Mutating a minibinder against a plant SWIM-type domain

Target, a SWIM-type domain-containing protein from Magnoliopsida: MTSNWAESFNNTTKDARGFPITAAVAFLRSKVQKWFASRKEKADKWTKPLAPEMEEDLALHFEKGRYLNVDSCGPYTLQVHPGGTVMTGGVVDLQEHTCTCGLFQCMKFPCPHACAASQERSISAYTLCSPYYTTEYWRRHMKEQLCQLVTRMIGNCLMTSRT

Starting minibinder, 93 residues: GKVLSFKEILDLYRKGKLNAMVIIKIQKKNGEIEYEYLESLDELSDEKIKKIASSKNQKPRRNSGSSDRRYFDAEVEDGDEKLYITIYARLKN

Predicted starting complex, target first:
Amino acid sequence: MTSNWAESFNNTTKDARGFPITAAVAFLRSKVQKWFASRKEKADKWTKPLAPEMEEDLALHFEKGRYLNVDSCGPYTLQVHPGGTVMTGGVVDLQEHTCTCGLFQCMKFPCPHACAASQERSISAYTLCSPYYTTEYWRRHMKEQLCQLVTRMIGNCLMTSRT
Amino acid sequence: GKVLSFKEILDLYRKGKLNAMVIIKIQKKNGEIEYEYLESLDELSDEKIKKIASSKNQKPRRNSGSSDRRYFDAEVEDGDEKLYITIYARLKN
Repeated sequence: MTSNWAESFNNTTKDARGFPITAAVAFLRSKVQKWFASRKEKADKWTKPLAPEMEEDLALHFEKGRYLNVDSCGPYTLQVHPGGTVMTGGVVDLQEHTCTCGLFQCMKFPCPHACAASQERSISAYTLCSPYYTTEYWRRHMKEQLCQLVTRMIGNCLMTSRT
Repeated sequence: GKVLSFKEILDLYRKGKLNAMVIIKIQKKNGEIEYEYLESLDELSDEKIKKIASSKNQKPRRNSGSSDRRYFDAEVEDGDEKLYITIYARLKN
């Protein structure tokens, strides 16, 4: 979705290359406004707690961890491992949001070990995700992120045309 | 402990004696794979519940590392898509 926006914007700027600079800016602004309206409508209809791609990633991480064994080391500390072999698993801290595999704290999103651990403790995996992945954050900041990209692309176009 | 059938999972869930989440792996006609996370059984539609109950590919399973966890797998056809549904259940004490 985001990569399609950048590709669509590049195609739009190609269409405007023969226009005066002020007309090219107005043309791009109109295209961006239509794109915002479409994206806002999709975001307003989305009812899950995380943005669409993050909901899918969460499900994938649960699937990757479905057969892992979970041993309690404390109220919020769990050792997660494949079982029956020398351990290559992770030690999860559900309070600090860390795993010795490194991914939980690096992504600020539960790794497969953390997903398995959350099941053992009946803790909602949504509480383990950064607020940056929530649908609420996605809706609130979508326009600002796109405006920053448009500003950079318009600036690049003006710099190219000034030479 | 014993494995749970889909009917037993539903009955225990409706009595408040079981927590459950659902993962749906969706195999599209073109071969693409998508995943869907449902935090509770309440998010399963009545249509999907009926399809799971009538599925010929139901596989109840117990997690070997916990007496409280149960898995239930089913394969369901939905139009041109094939759904691999896993219920991750945990018995309440």

The site was largely helical. The target offered a hydrophobic patch (Leu58, Ala59, Phe62, Tyr126) among charged and polar residues, including Lys48, Glu56, Glu63, Arg66, Gln119 and Glu120. The binder met it with β-strands and their connecting loops.

All structures and effects were computed, not measured, with each outcome drawn from a comparison of predicted interfaces. Mutations refer to the binder, and each design was built on and compared with the incumbent, the best design up to that point.

1. I33L+Y37R+G65I+Y71S scored far below the starting design. On strand 2, binder Arg37 hydrogen-bonded to target Tyr126 but lacked the tyrosine's packing against target Leu58. On strand 4, binder Ser71 gave up both packing and a hydrogen bond with target Arg66. Removing these aromatic rings probably outweighed the new contact of binder Ile65 with target Asn69.

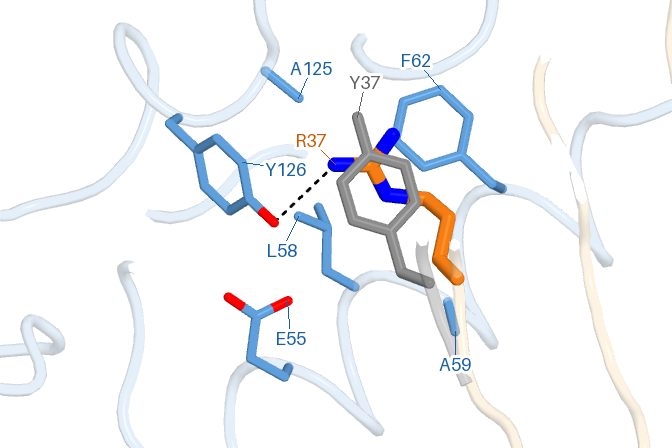
Y37R beside target Leu58, Ala59, Phe62 and Tyr126, with the old side chain gray, the new one orange and target residues blue. These views use one predicted model apiece and draw its polar contacts as dashes; a bond that most other predictions lack is treated as absent in the text.

2. E34R+S64K+Y88N was predicted to improve binding and became the incumbent. At binder position 34, arginine formed a salt bridge with target Glu56, plausibly a better partner than another acid. On strand 5, binder Asn88 exchanged the tyrosine's contacts with target Phe62 and Arg66 for hydrogen bonds to target Gln119. Binder Lys64 only grazed the target.

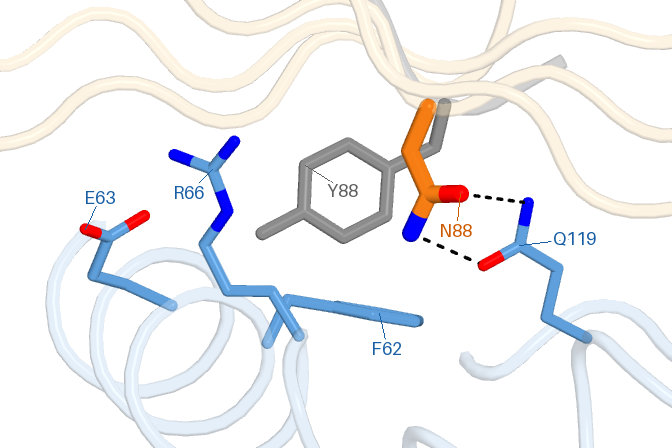
Y88N with target Phe62, Glu63, Arg66 and Gln119.

3. With M21S+R34Y, the modelled interface deteriorated sharply. Neutral Tyr34 in the binder could not keep the salt bridge to target Glu56, and neighboring Tyr35 lost its backbone hydrogen bond to the same residue. On strand 1, binder Ser21 traded packing on target Phe62 for a hydrogen bond to target Gln119, apparently too little compensation.

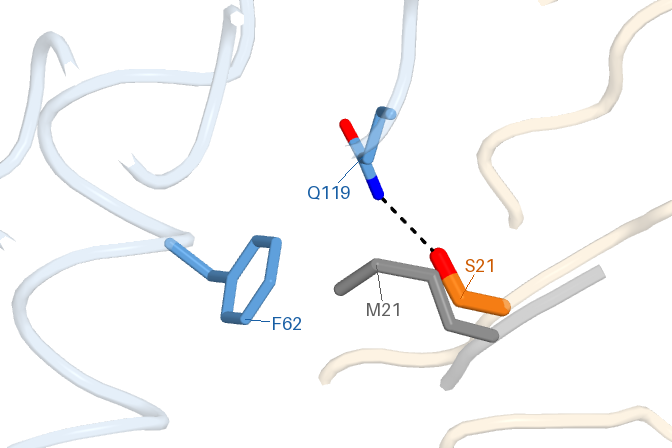
M21S near target Phe62 and Gln119.

4. I23V+Y71L+D73K was disfavored by the calculation. Binder Leu71 packed against target Tyr67 but had no hydroxyl to bond with the backbone of target Arg66. Binder Lys73 hydrogen-bonded to target Tyr67, yet replaced the salt bridge to Arg66 with a probably repulsive pairing of positive charges. The shorter binder Val23 made only light contact.

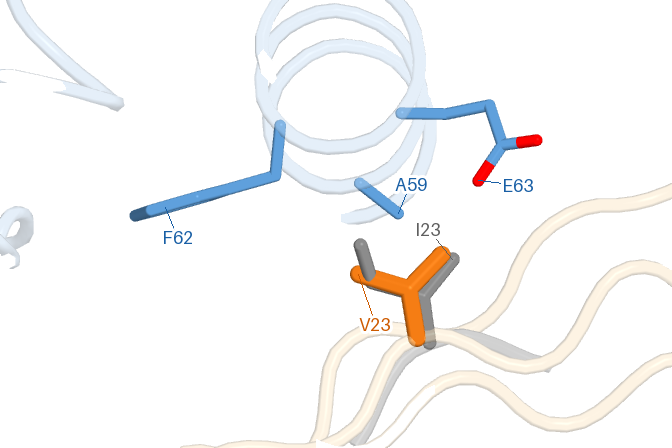
I23V facing target Ala59, Phe62 and Glu63.

5. E39H+Y71H+D73S was much less likely to bind, by the model, which could not place it reliably. In the incumbent, binder Glu39 had contacted target Ser124 and Tyr126 from a loop, while binder Tyr71 and Asp73 held target Arg66. Disturbing both regions together may have been too much.

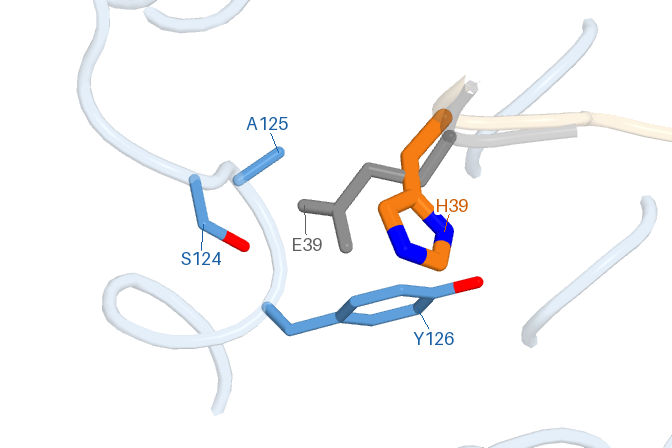
E39H, laid onto the incumbent's pose, with target Ser124, Ala125 and Tyr126.

6. N19I+N63P+R90T scored below the incumbent. Binder Ile19 gained packing on target Ser122, but Thr90 on strand 5 lost the arginine's salt bridge and hydrogen bond to target Glu120. Binder Pro63 made no lasting contact, and its rigid ring may have reshaped the loop. Binder Arg69 picked up a salt bridge to target Glu120 while losing its bond to the backbone of target Leu68.

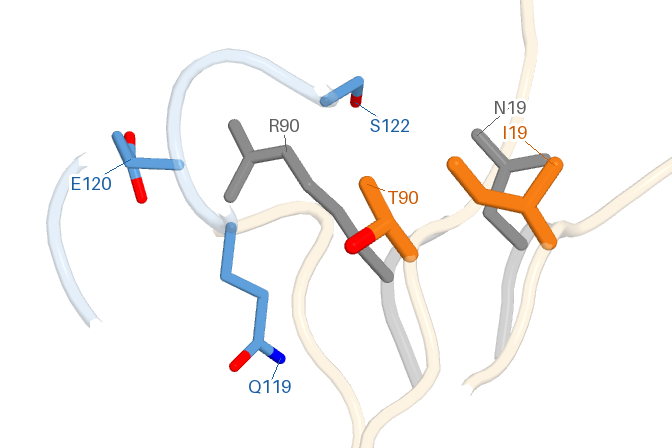
R90T and N19I near target Gln119, Glu120 and Ser122.

7. R34Y+Y35V+T86K+R90Y was predicted to impair binding severely, and no dependable pose emerged. The mutations removed the binder arginines paired with target Glu56 and Glu120, along with the ring that lay on target Leu60. Binder Lys86 also put a positive charge where threonine had hydrogen-bonded to target Arg66, a likely source of repulsion.

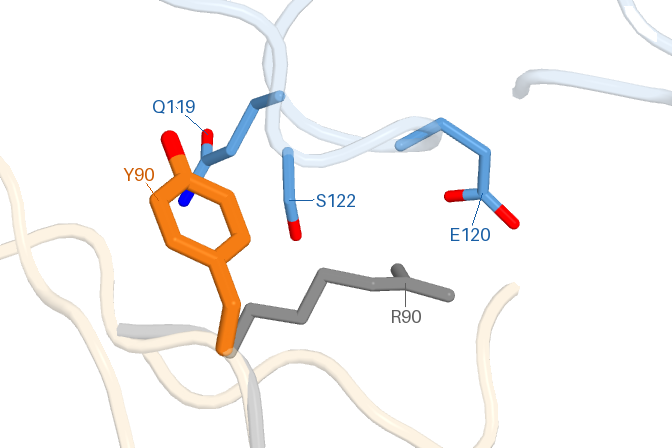
R90Y, superimposed on the incumbent's pose, with target Gln119, Glu120 and Ser122.

8. The calculation favored M21N+I23V, and both mutations were carried forward. On strand 1, binder Asn21 only brushed target Phe62, while Val23 shifted its packing from Phe62 to target Ala59. Elsewhere, binder Asn19 gained a hydrogen bond to target Ser122, and binder Glu39 and Tyr71 packed against target Ser124 and Tyr67, respectively. Smaller side chains may have let the sheet settle differently.

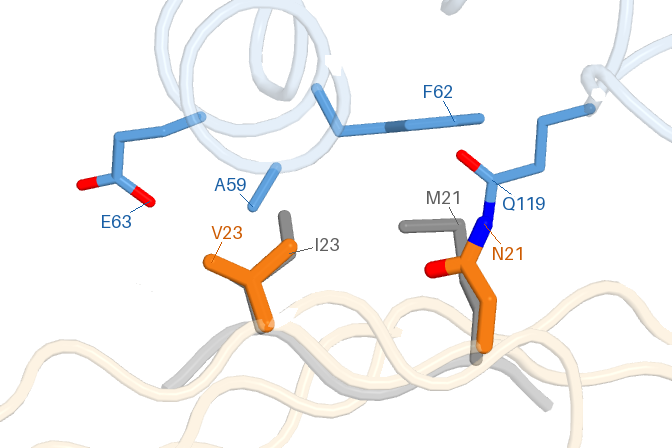
I23V and M21N opposite target Ala59, Phe62, Glu63 and Gln119.

9. K15N+E36I+Y84K+R90T scored above the incumbent and replaced it. Binder Lys84 formed a salt bridge with target Glu63 where tyrosine had made no steady contact, although it also lay near the positive target Arg66. Binder Thr90 bonded to the backbone of target Gln119, and target Glu120, released by the arginine, bonded to binder Ser66. Binder Asn15 and Ile36 had little or no contact. R90T had also appeared in design 6, so its effect either depended on context or was outweighed by other mutations.

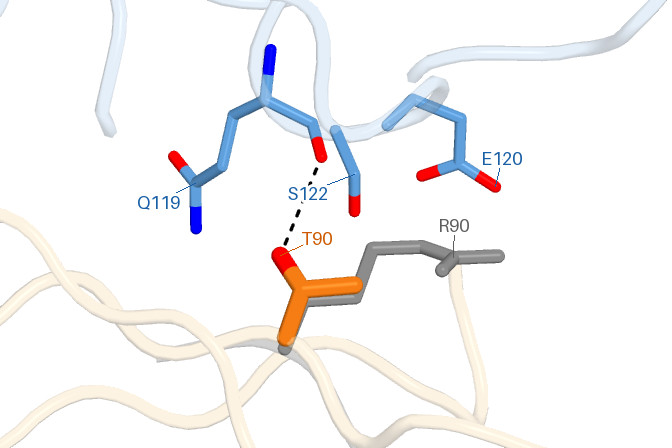
R90T beside target Gln119, Glu120 and Ser122.

10. V23I+E39Q+R61Y+T90R was less likely to bind, by the model. Binder Arg90 regained its salt bridge to target Glu120, Tyr61 hydrogen-bonded to target Arg66 and Tyr67, and Gln39 kept the glutamate's contacts. Binder Ile23 moved back onto target Phe62. However, binder Asn19, Tyr35 and Ser66 each lost an interaction, so local gains may have come at the expense of overall fit.

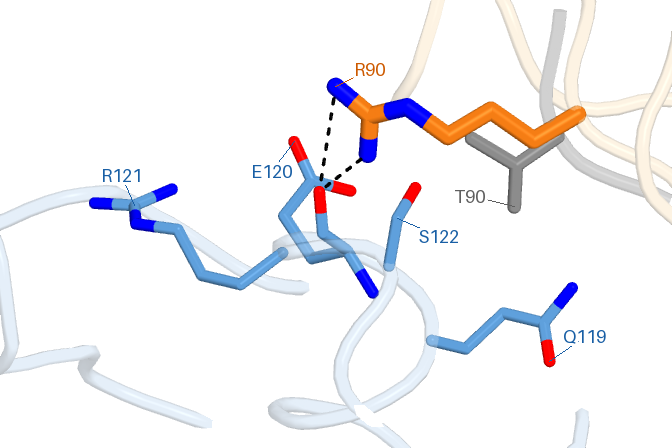
T90R with target Gln119, Glu120, Arg121 and Ser122.

11. R34S+Y37M+E43I was strongly disfavored, leaving the binder's position uncertain. Binder Ser34 and Ile43 lacked the charges that had paired with target Glu56 and Lys48. Binder Met37 remained hydrophobic, but a flexible chain may be a poor substitute for a flat ring against target Phe62 and Tyr126.

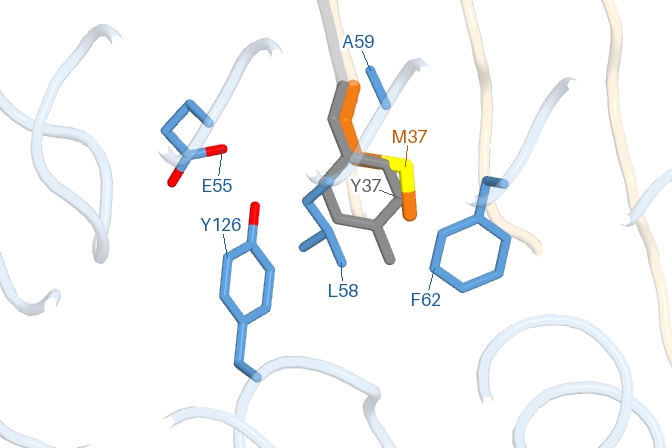
Y37M, laid onto the incumbent's pose, with target Leu58, Ala59, Phe62 and Tyr126.

12. V23A+R34K+Y35F+E39Q fell far below the incumbent in score, although each mutation was conservative. Binder Lys34 kept the positive charge but not the salt bridge to target Glu56. Binder Phe35 still packed on target Leu60 and Glu63, but its backbone hydrogen bond to target Glu56 vanished, suggesting that the strand had shifted. Binder Ala23 scarcely reached target Ala59, and the salt bridge from binder Lys84 was also lost.

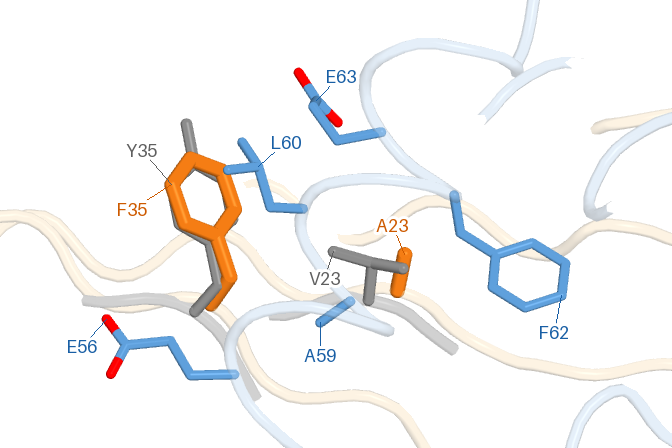
Y35F and V23A along target Glu56, Ala59, Leu60, Phe62 and Glu63.

13. The modelled interface deteriorated greatly with Y37H+E43A+A89G. The smaller ring of binder His37 still lay on target Ala59 and Phe62 but no longer packed against Leu58 or Tyr126. Binder Ala43 dropped the salt bridge to target Lys48. Binder Gly89 lost a backbone hydrogen bond to target Gln119, perhaps because glycine loosened strand 5.

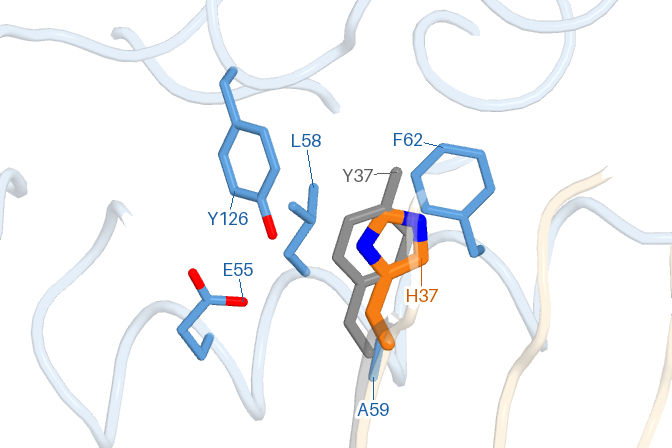
Y37H among target Leu58, Ala59, Phe62 and Tyr126.

14. N21S+V23A+E43Y+T90A was predicted to impair binding substantially. Binder Ser21 again bonded to target Gln119 instead of packing on Phe62, and Ala23 left target Ala59. Binder Tyr43 and Ala90 lost the polar links to target Lys48 and Gln119. The backbone hydrogen bonds of binder Tyr35 and Tyr37 also disappeared, suggesting that strand 2 had slipped.

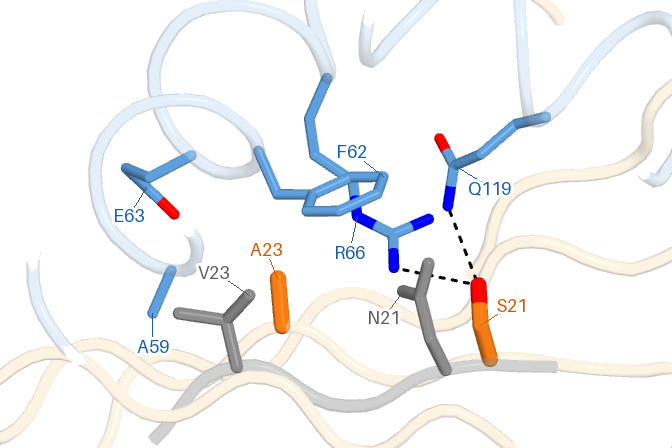
V23A and N21S near target Ala59, Phe62, Arg66 and Gln119.

15. I33L+Y37Q+E39I scored below the incumbent. Binder Gln37 left the hydrophobic patch and packed only against target Lys48. Binder Ile39 could not hydrogen-bond through its side chain to target Ser124 and also lost contact with target Tyr126. Binder Leu33 made no steady contact, and the adjacent Arg34 lost its salt bridge.

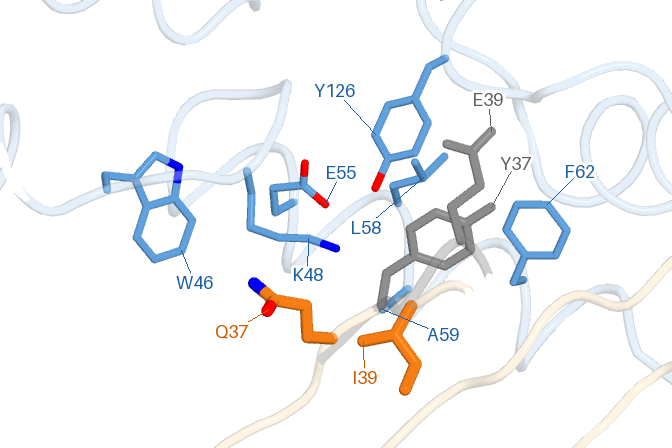
Y37Q and E39I with target Lys48, Leu58, Phe62 and Tyr126.

16. By the model, N19Q+V23T+Y35N+Y71W was far less likely to bind, and it yielded no trustworthy pose. Binder Thr23 and Asn35 put polar groups where valine and tyrosine had packed on target Ala59 and Leu60. The bulkier Trp71 lacked tyrosine's hydroxyl, and the longer Gln19 may have missed target Ser122, but these explanations remained conjecture.

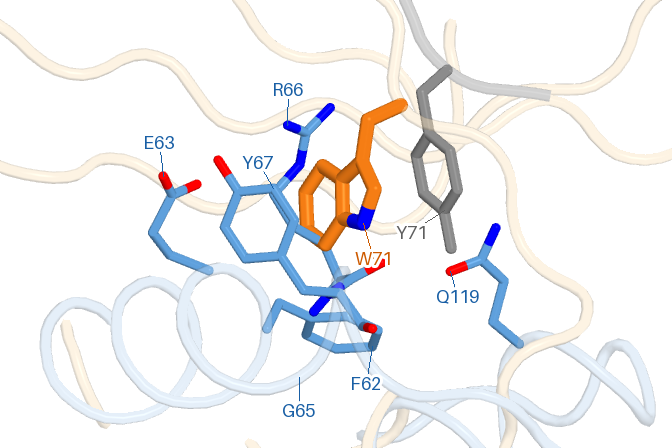
Y71W, superimposed on the incumbent's pose, with target Phe62, Gly65, Arg66 and Tyr67.

17. The calculation heavily disfavored N21D+V23K+I33R and gave no reliable placement. Binder Asp21 and Lys23 introduced charges at positions that had packed against target Phe62 and Ala59, where shedding water would probably be costly. Binder position 33 had only grazed target Glu56.

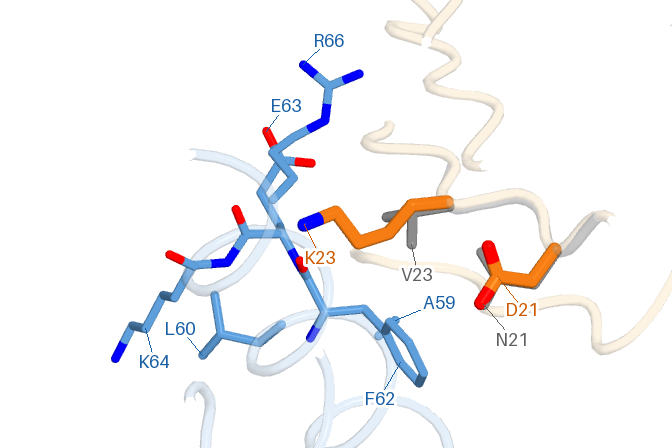
V23K and N21D, laid onto the incumbent's pose, with target Ala59, Leu60, Phe62 and Glu63.

18. I36A+R69K scored about level with the incumbent, which was retained. Binder position 36 barely met target Ala59 with either side chain. Binder Lys69 lost the arginine's bond to the backbone of target Leu68 and its packing on target Glu120. New contacts from binder Arg61 and Tyr71 to target Tyr67 may have offset these losses.

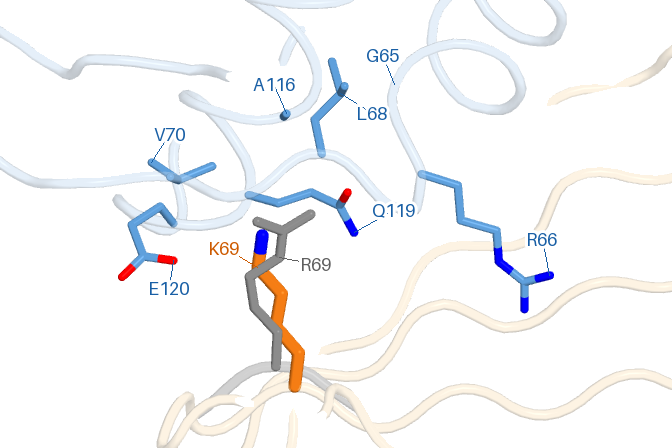
R69K near target Leu68, Val70, Ala116 and Glu120.

Design 9 was the best overall, scoring far above the start with a confidently predicted interface. It carried K15N+M21N+I23V+E34R+E36I+S64K+Y84K+Y88N+R90T.

Final minibinder: GKVLSFKEILDLYRNGKLNANVVIKIQKKNGEIRYIYLESLDELSDEKIKKIASSKNQKPRRNKGSSDRRYFDAEVEDGDEKLKITINATLKN

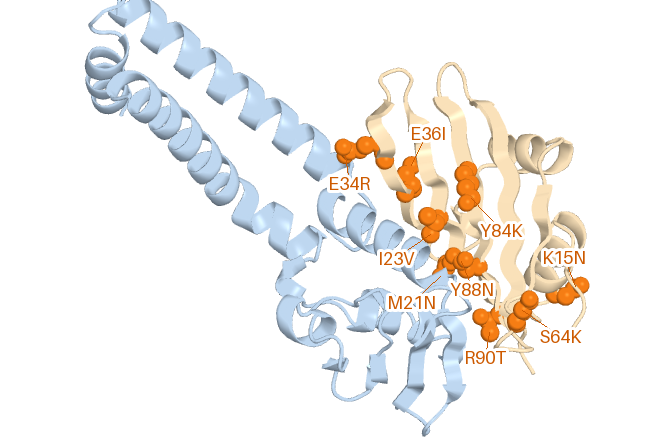
The final complex, with the target pale blue, the binder pale orange and side chains that differ from the start as orange spheres.

No mutation was tested alone, so preferences at single positions were inferred. The predictions favored tyrosines at three binder positions: Tyr37 on the hydrophobic patch, Tyr35 against target Leu60 and Glu63, and Tyr71 at target Arg66. Every design that replaced one of them scored lower, even with another aromatic residue.

Around these rings, the predictions favored complementary charges: binder Arg34 with target Glu56, Glu43 with target Lys48, Asp73 with target Arg66, and Lys84 with target Glu63. They also favored compact, uncharged Asn21 and Val23 in the binder, opposite target Phe62 and Ala59. Polar binder residues completed the rim, with Glu39 at target Ser124, Asn19 at target Ser122 and Thr90 at target Gln119. Binder positions 36 and 69 appeared more tolerant.

On this evidence, the changes to avoid were charges at binder positions 21 and 23, alanine at 23, and lysine at 73 or 86 beside target Arg66. The same caution applied to any substitution, however conservative, that loosened strand 2 from target Glu56 and Lys48.